# Substitutions in a nanobody against lambda head decoration protein D

The surface covered by this nanobody lay on bacteriophage lambda head decoration protein D, from Negativicutes. It comprised short stretches of strand and their neighbouring loops, with many alanines, prolines and branched hydrophobic residues alongside lysines and acidic groups.

Target sequence: MASLETMTGVTYDELIAGPEVATMTKNVTFKSGTNVKRGALLSIDAGTGKVIATPAAIAAVEADAEHNIEAQDAVPAGVAVYIAKEDVDASAADAVGTVYTRGFFNREKLIASTGDTVTGHEEELRGVGIVLSSLK

Starting nanobody: QVQLVEYGGGSVQAGGYLRLSCVASGSNFVYYSMGWYRQAPGKERELVASISYEEKINYADSVKGRFTISRDNAKNTVYLQMNSLKPEDTAVYYCAAEPGWAPGLRYWGQGTQVTVSS

In silico complex, binder last:
Amino acid sequence: MASLETMTGVTYDELIAGPEVATMTKNVTFKSGTNVKRGALLSIDAGTGKVIATPAAIAAVEADAEHNIEAQDAVPAGVAVYIAKEDVDASAADAVGTVYTRGFFNREKLIASTGDTVTGHEEELRGVGIVLSSLK
Amino acid sequence: QVQLVEYGGGSVQAGGYLRLSCVASGSNFVYYSMGWYRQAPGKERELVASISYEEKINYADSVKGRFTISRDNAKNTVYLQMNSLKPEDTAVYYCAAEPGWAPGLRYWGQGTQVTVSS
Repeated sequence: MASLETMTGVTYDELIAGPEVATMTKNVTFKSGTNVKRGALLSIDAGTGKVIATPAAIAAVEADAEHNIEAQDAVPAGVAVYIAKEDVDASAADAVGTVYTRGFFNREKLIASTGDTVTGHEEELRGVGIVLSSLK
Repeated sequence: QVQLVEYGGGSVQAGGYLRLSCVASGSNFVYYSMGWYRQAPGKERELVASISYEEKINYADSVKGRFTISRDNAKNTVYLQMNSLKPEDTAVYYCAAEPGWAPGLRYWGQGTQVTVSS
């Protein structure tokens, strides 16, 4: 079902898994310094409202007085809310690019930041209408 | 994982200068607001200078005109140029990062000692 209509036209990379969830898109501003490929998980930067690559979590550091290490709180991962529809190079300045806000995607084609996983974001993505394929 | 490592601390005579750098490992440096803090023995840690991910800069009154903060996103590095140093600038200087996606949280480096002799 998905193979003919969702795979024709612009891309052949199997990012879209099928028509079971209609795709929806919009144009957004990517924050300067961001450089992403089609299929990247995306979050909103709270300070600017601009789109960034979903950041990985930063682990807490436990105190260790013997080694003069102070405790440091964990920093949570970003909340994934979009999928990049196209490559966007905002490395030098803000750039406008198109994102998917809804759809049915092959999880194997999605891109998480280094130190992060696609699976860790699945339930929050489903909450906004972005559904991932089953594992093969 | 982000790790912050401070460099450039040391001992100088009053009126001298030092340049601190803080190198962040990992990704996402461009999404952090960066700051330098200092803590002298028996005192609370205080902000010295900050530079946001949008490059808005703030200084503590005690260092305005003497210290300059800057960042180089290509090198994941924030700098503090410290001129006209005074003995009261003696402290451990800490680099700090505040993620733009998690405002209010702050991640710290291990610190570097600056000692200014009269």

All structures and binding effects were computed rather than measured, and may be mistaken. Numbering runs sequentially along each chain, without an antibody scheme. Each trial altered the parent sequence, meaning the best binder up to that point.

## Trial 1: Y31→L

In CDR1, Y31 rested against target I52 and hydrogen-bonded to target T34 and the A53 backbone. Predicted binding after Y31→L was worse than that of the parent sequence. The variant could not be placed reliably, perhaps because leucine has no hydroxyl for those bonds.

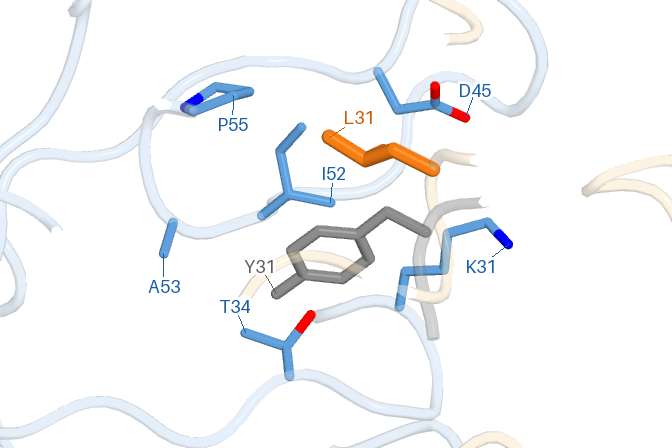
Y31→L near target T34, I52 and A53, with the old side chain gray, the new one orange and target residues blue. Dashes in these pictures mark polar contacts in a single prediction; only those that persist from model to model count as bonds in the text.

## Trial 2: G100→K

G100, in CDR3, formed backbone-to-backbone hydrogen bonds with target A46 and G47. Introducing lysine brought a decline in computed binding. No dependable arrangement emerged; a long side chain may have crowded this close approach.

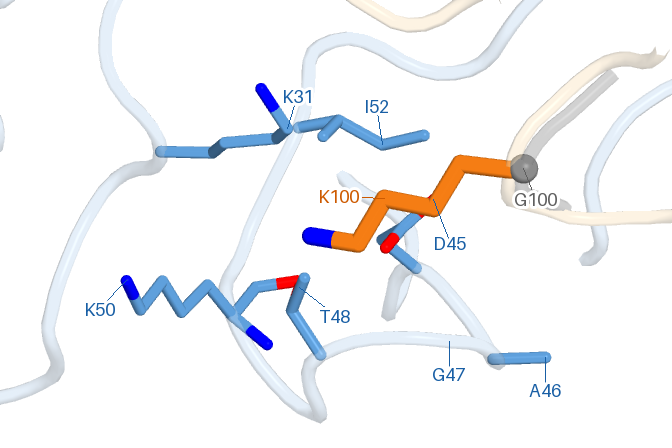
G100→K laid onto the parent's pose, near target D45, A46 and G47.

## Trial 3: Y53→L, W101→Y, Y107→W

Binder Y53 touched target K31 and T48, while Y107 touched target I58 and Q72. Binder W101 nestled among target I52, P55, V75 and G78, hydrogen-bonding to the P76 backbone. With all three substituted, the predicted verdict was impairment. The binding geometry was uncertain, and no single substitution could be blamed.

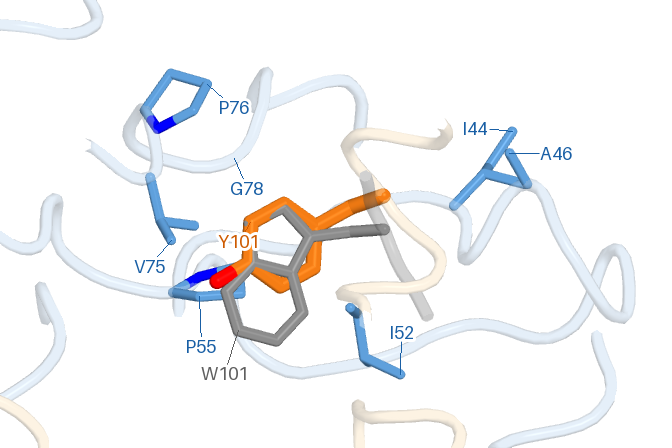
W101→Y among target I52, P55, V75 and P76.

## Trial 4: Y32→V, E54→Y, L105→V

Binder Y32 grazed target I58, E54 touched target T48 and formed a salt bridge with target K50, and L105 met target P76. Modelling suggested that the substituted binder lost affinity. Its placement was unresolved, though removing the charge pair may have contributed.

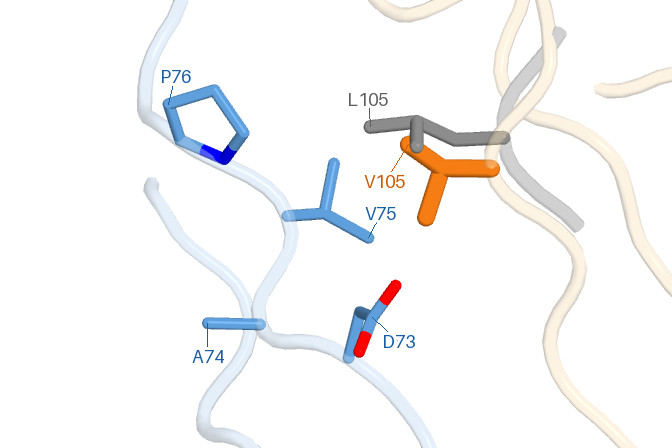
L105→V beside target V75 and P76.

## Trial 5: Y53→E, P99→W, Y107→L

Binder P99 lay against target V75, Y53 against target K31 and T48, and Y107 against target I58 and Q72. Here the substitutions lowered predicted binding. Without a trustworthy structure, the cause remained open.

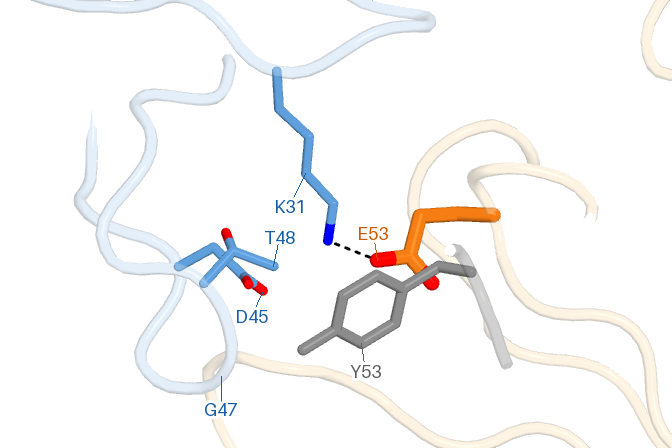
Y53→E near target K31, D45 and T48.

## Trial 6: E54→Q, I57→P, W101→Y

Binder E54 paired with target K50, W101 occupied the hydrophobic patch around target P55, and I57 had no lasting contact. Computed binding after these substitutions was worse than the parent's. No reliable complex resulted; losing the charge, shrinking the ring or constraining the backbone could each have mattered.

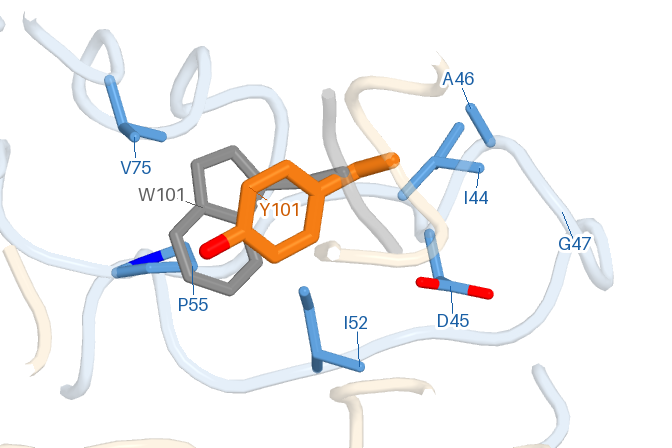
W101→Y laid onto the parent's pose, near target I52, P55 and V75.

## Trial 7: L105→Y

The parent sequence was still the starting one, with CDR3 residue L105 against target P76. Introducing tyrosine gave an improvement in predicted binding and was carried forward. Y105 touched both target V75 and P76, suggesting that its broad ring covered more of this nonpolar loop.

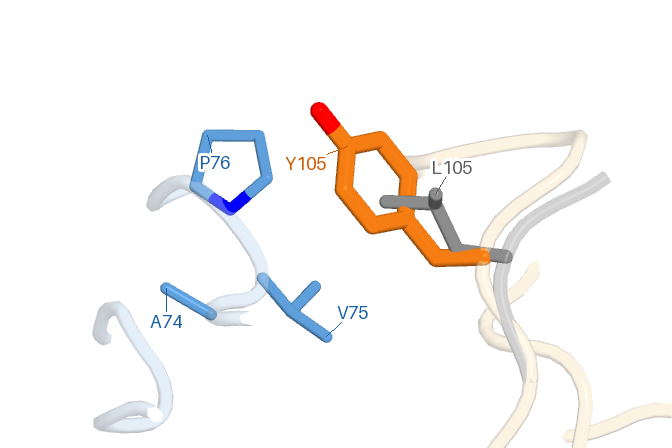
L105→Y beside target A74, V75 and P76.

## Trial 8: Y53→H

In the new parent, CDR2 residue Y53 leaned on target K31. With histidine there, the computed verdict was a large improvement, and the substitution was kept.

H53 retained that contact, added a backbone hydrogen bond to target K31, and both touched and hydrogen-bonded to target D45. Target K31 also gained a salt bridge with binder E54 and contact with binder Y31. The smaller polar ring probably let the loop settle against this charged patch.

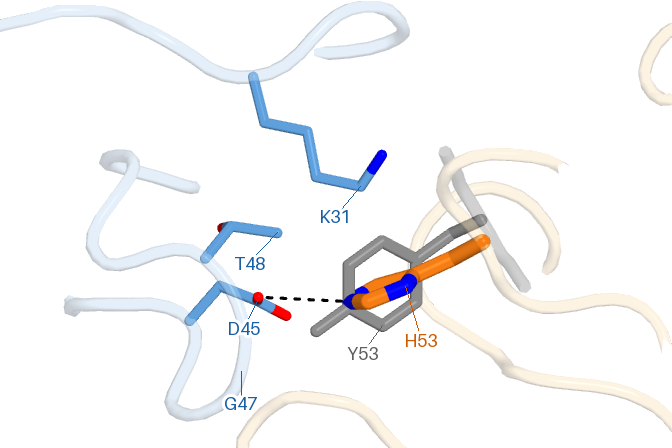
Y53→H near target K31 and D45.

## Trial 9: N28→Q, Y31→L, W101→F

Binder N28 only brushed target P55, whereas Y31 bonded to target T34 and A53. Binder W101 contacted target P55, I58, V75 and G78 and bonded to the P76 backbone. Modelling suggested that the substitutions cost much affinity. The variant had no convincing placement, plausibly because neither leucine nor phenylalanine can form side-chain hydrogen bonds.

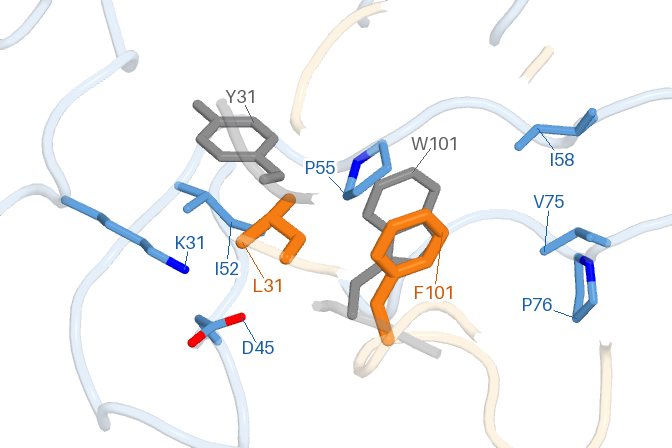
W101→F and Y31→L near target I52, P55 and P76.

## Trial 10: G100→F

Binder G100 now bonded to the backbone of target A46. Here phenylalanine sharply lowered predicted binding. New contacts could not be established, but the ring was probably too bulky for the space.

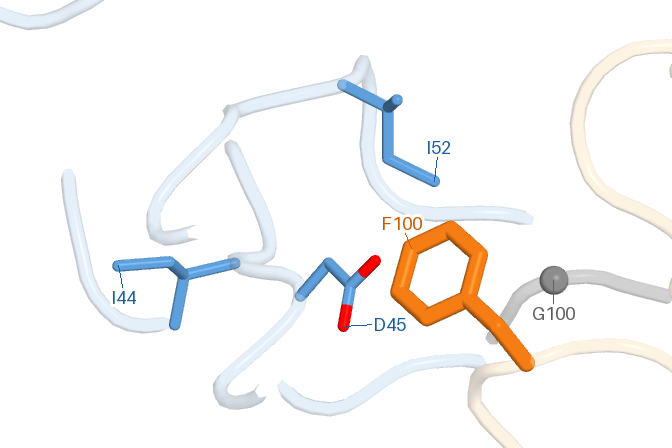
G100→F near target I44, D45 and I52.

## Trial 11: V30→P

V30, in CDR1, sat against target G33. Expected binding after V30→P was on par with that of the parent sequence, which stayed in place. Proline made the same contact, so either compact nonpolar residue apparently sufficed.

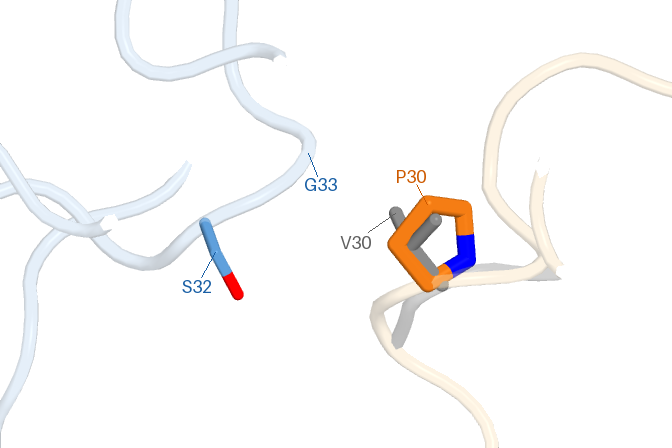
V30→P beside target S32 and G33.

## Trial 12: G100→V

Valine replaced the glycine bonded to target A46, and the result was a decline in modelled binding. V100 touched target D45, but the backbone bond disappeared, as did binder P103's contact with target A46. The branched side chain may have nudged CDR3 away.

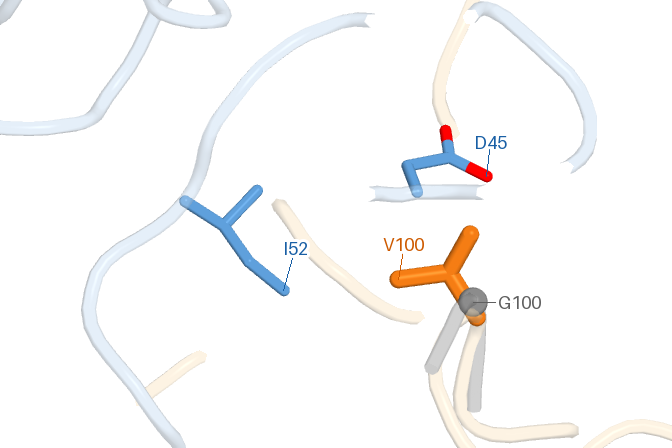
G100→V near target D45 and I52.

## Trial 13: Y107→K

Y107, in CDR3, lay against target I58 and Q72. For lysine the predicted verdict was no real change, and it was not adopted. K107 kept both contacts, reached target V75 and hydrogen-bonded to the backbones of target A59 and D73. The cost of stripping water from its charge may have offset these additions.

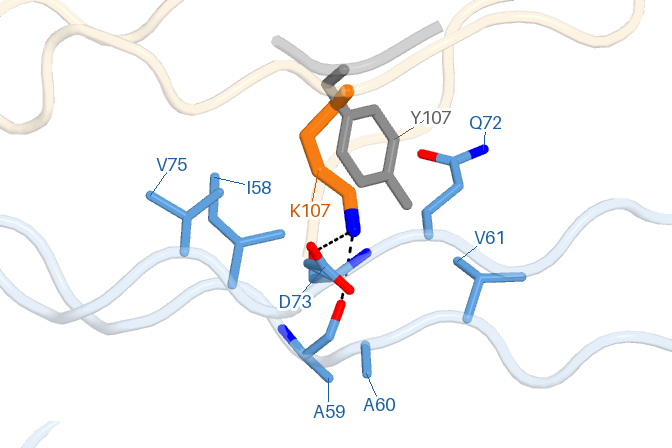
Y107→K among target I58, A59, Q72 and D73.

## Trial 14: V30→P, H53→S, G100→V

Binder V30 touched target G33, H53 engaged target K31 and D45, and G100 bonded to target A46. Modelling suggested that the binder gained affinity, and all three substitutions entered the parent sequence.

P30 still touched target G33, and S53 hydrogen-bonded to target K31. V100 met target D45 while preserving the backbone bond to target A46. Binder E54 pressed against target K50 but also approached the like-charged target D45. Since valine alone had been unfavourable, the small serine may have made room for it, although no variant isolated that pairing.

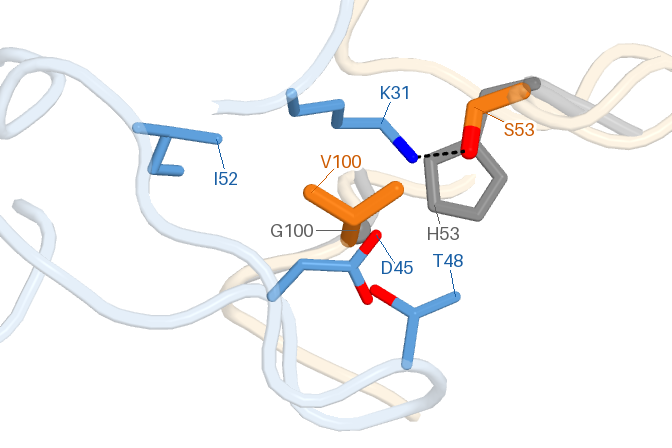
H53→S and G100→V near target K31 and D45.

## Trial 15: Y31→L

Binder Y31 now touched target I52 and P55, still bonding to target T34 and A53. Here leucine greatly lowered computed binding. L31 touched target K31 and I52 but made neither hydrogen bond. Binder V2, P30 and R45 also lost target I58, G33 and E70, respectively, suggesting that tyrosine helped position the whole nanobody.

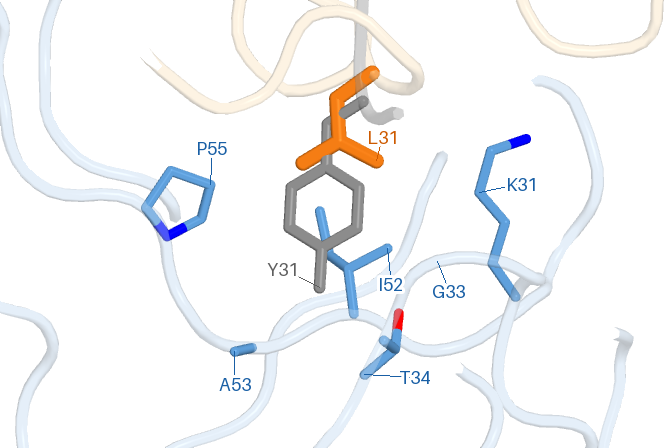
Y31→L near target T34, I52, A53 and P55.

## Trial 16: I57→T

I57, in CDR2, had no persistent target partner. Predicted binding after I57→T was about level with the parent's, and isoleucine stayed. Threonine found no partner either, which likely explained the indifference.

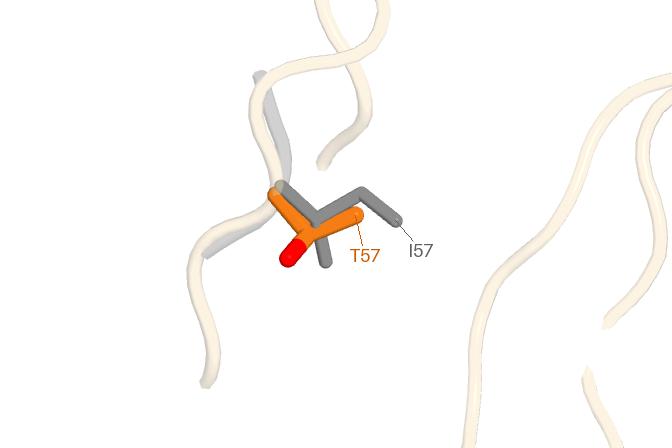
I57→T, with no target residue close enough to draw.

## Trial 17: Y32→F, Y107→L

Binder Y32 skimmed target I58, while Y107 contacted target I58, V61 and Q72. Introducing both substitutions yielded an improvement in predicted binding, and both were kept. F32 settled against target I58 and L107 against target V75, although binder R45 lost its salt bridge with target E70. A better hydrophobic fit may have outweighed that loss, but neither substitution was tested alone.

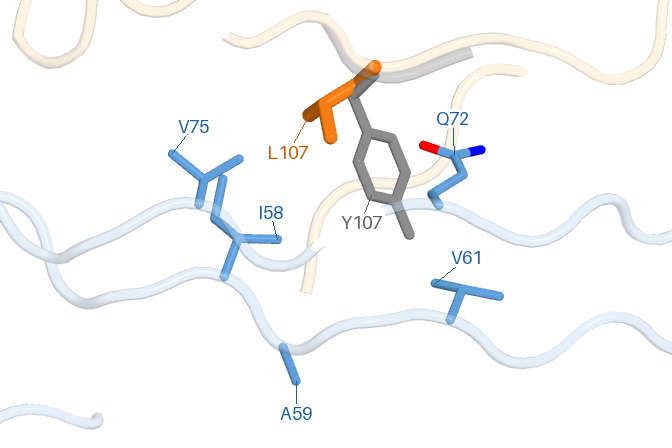
Y107→L near target I58, Q72 and V75.

## The resulting design

The best design carried V30→P, Y32→F, Y53→S, G100→V, L105→Y and Y107→L. It was predicted to bind far better than the starting nanobody, through a confidently modelled interface.

Final sequence: QVQLVEYGGGSVQAGGYLRLSCVASGSNFPYFSMGWYRQAPGKERELVASISSEEKINYADSVKGRFTISRDNAKNTVYLQMNSLKPEDTAVYYCAAEPVWAPGYRLWGQGTQVTVSS

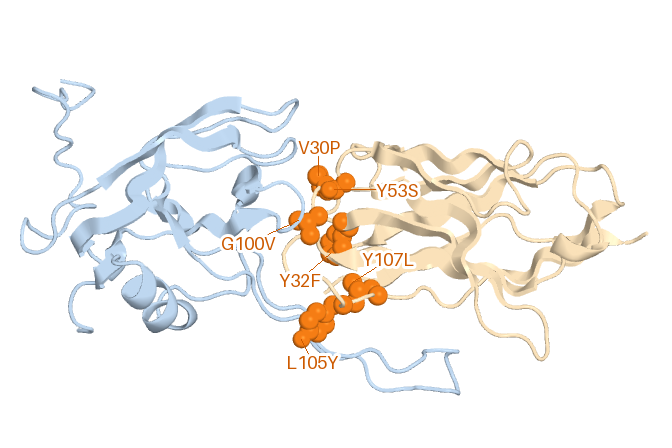
The final complex, with the target pale blue, the binder pale orange and side chains differing from the start as orange spheres.

## What this target wants

The predictions favoured keeping binder Y31 and W101, aromatics that combined hydrophobic contact around target P55 with hydrogen bonds. The evidence was firmer for Y31, since W101 was never replaced alone. They also favoured covering target I58, V75 and P76 with aromatic or aliphatic side chains, here binder F32, Y105 and L107.

Near target K31, D45 and K50, the models preferred a polar residue smaller than tyrosine at binder position 53, beside an acidic E54. Position 100 did best with its backbone bond to target A46 intact, using glycine, or valine when accompanied by P30 and S53.

The predictions argued against leucine at binder position 31 and against lysine or phenylalanine at 100. Extra contacts alone, as with lysine at 107, did not ensure a predicted gain.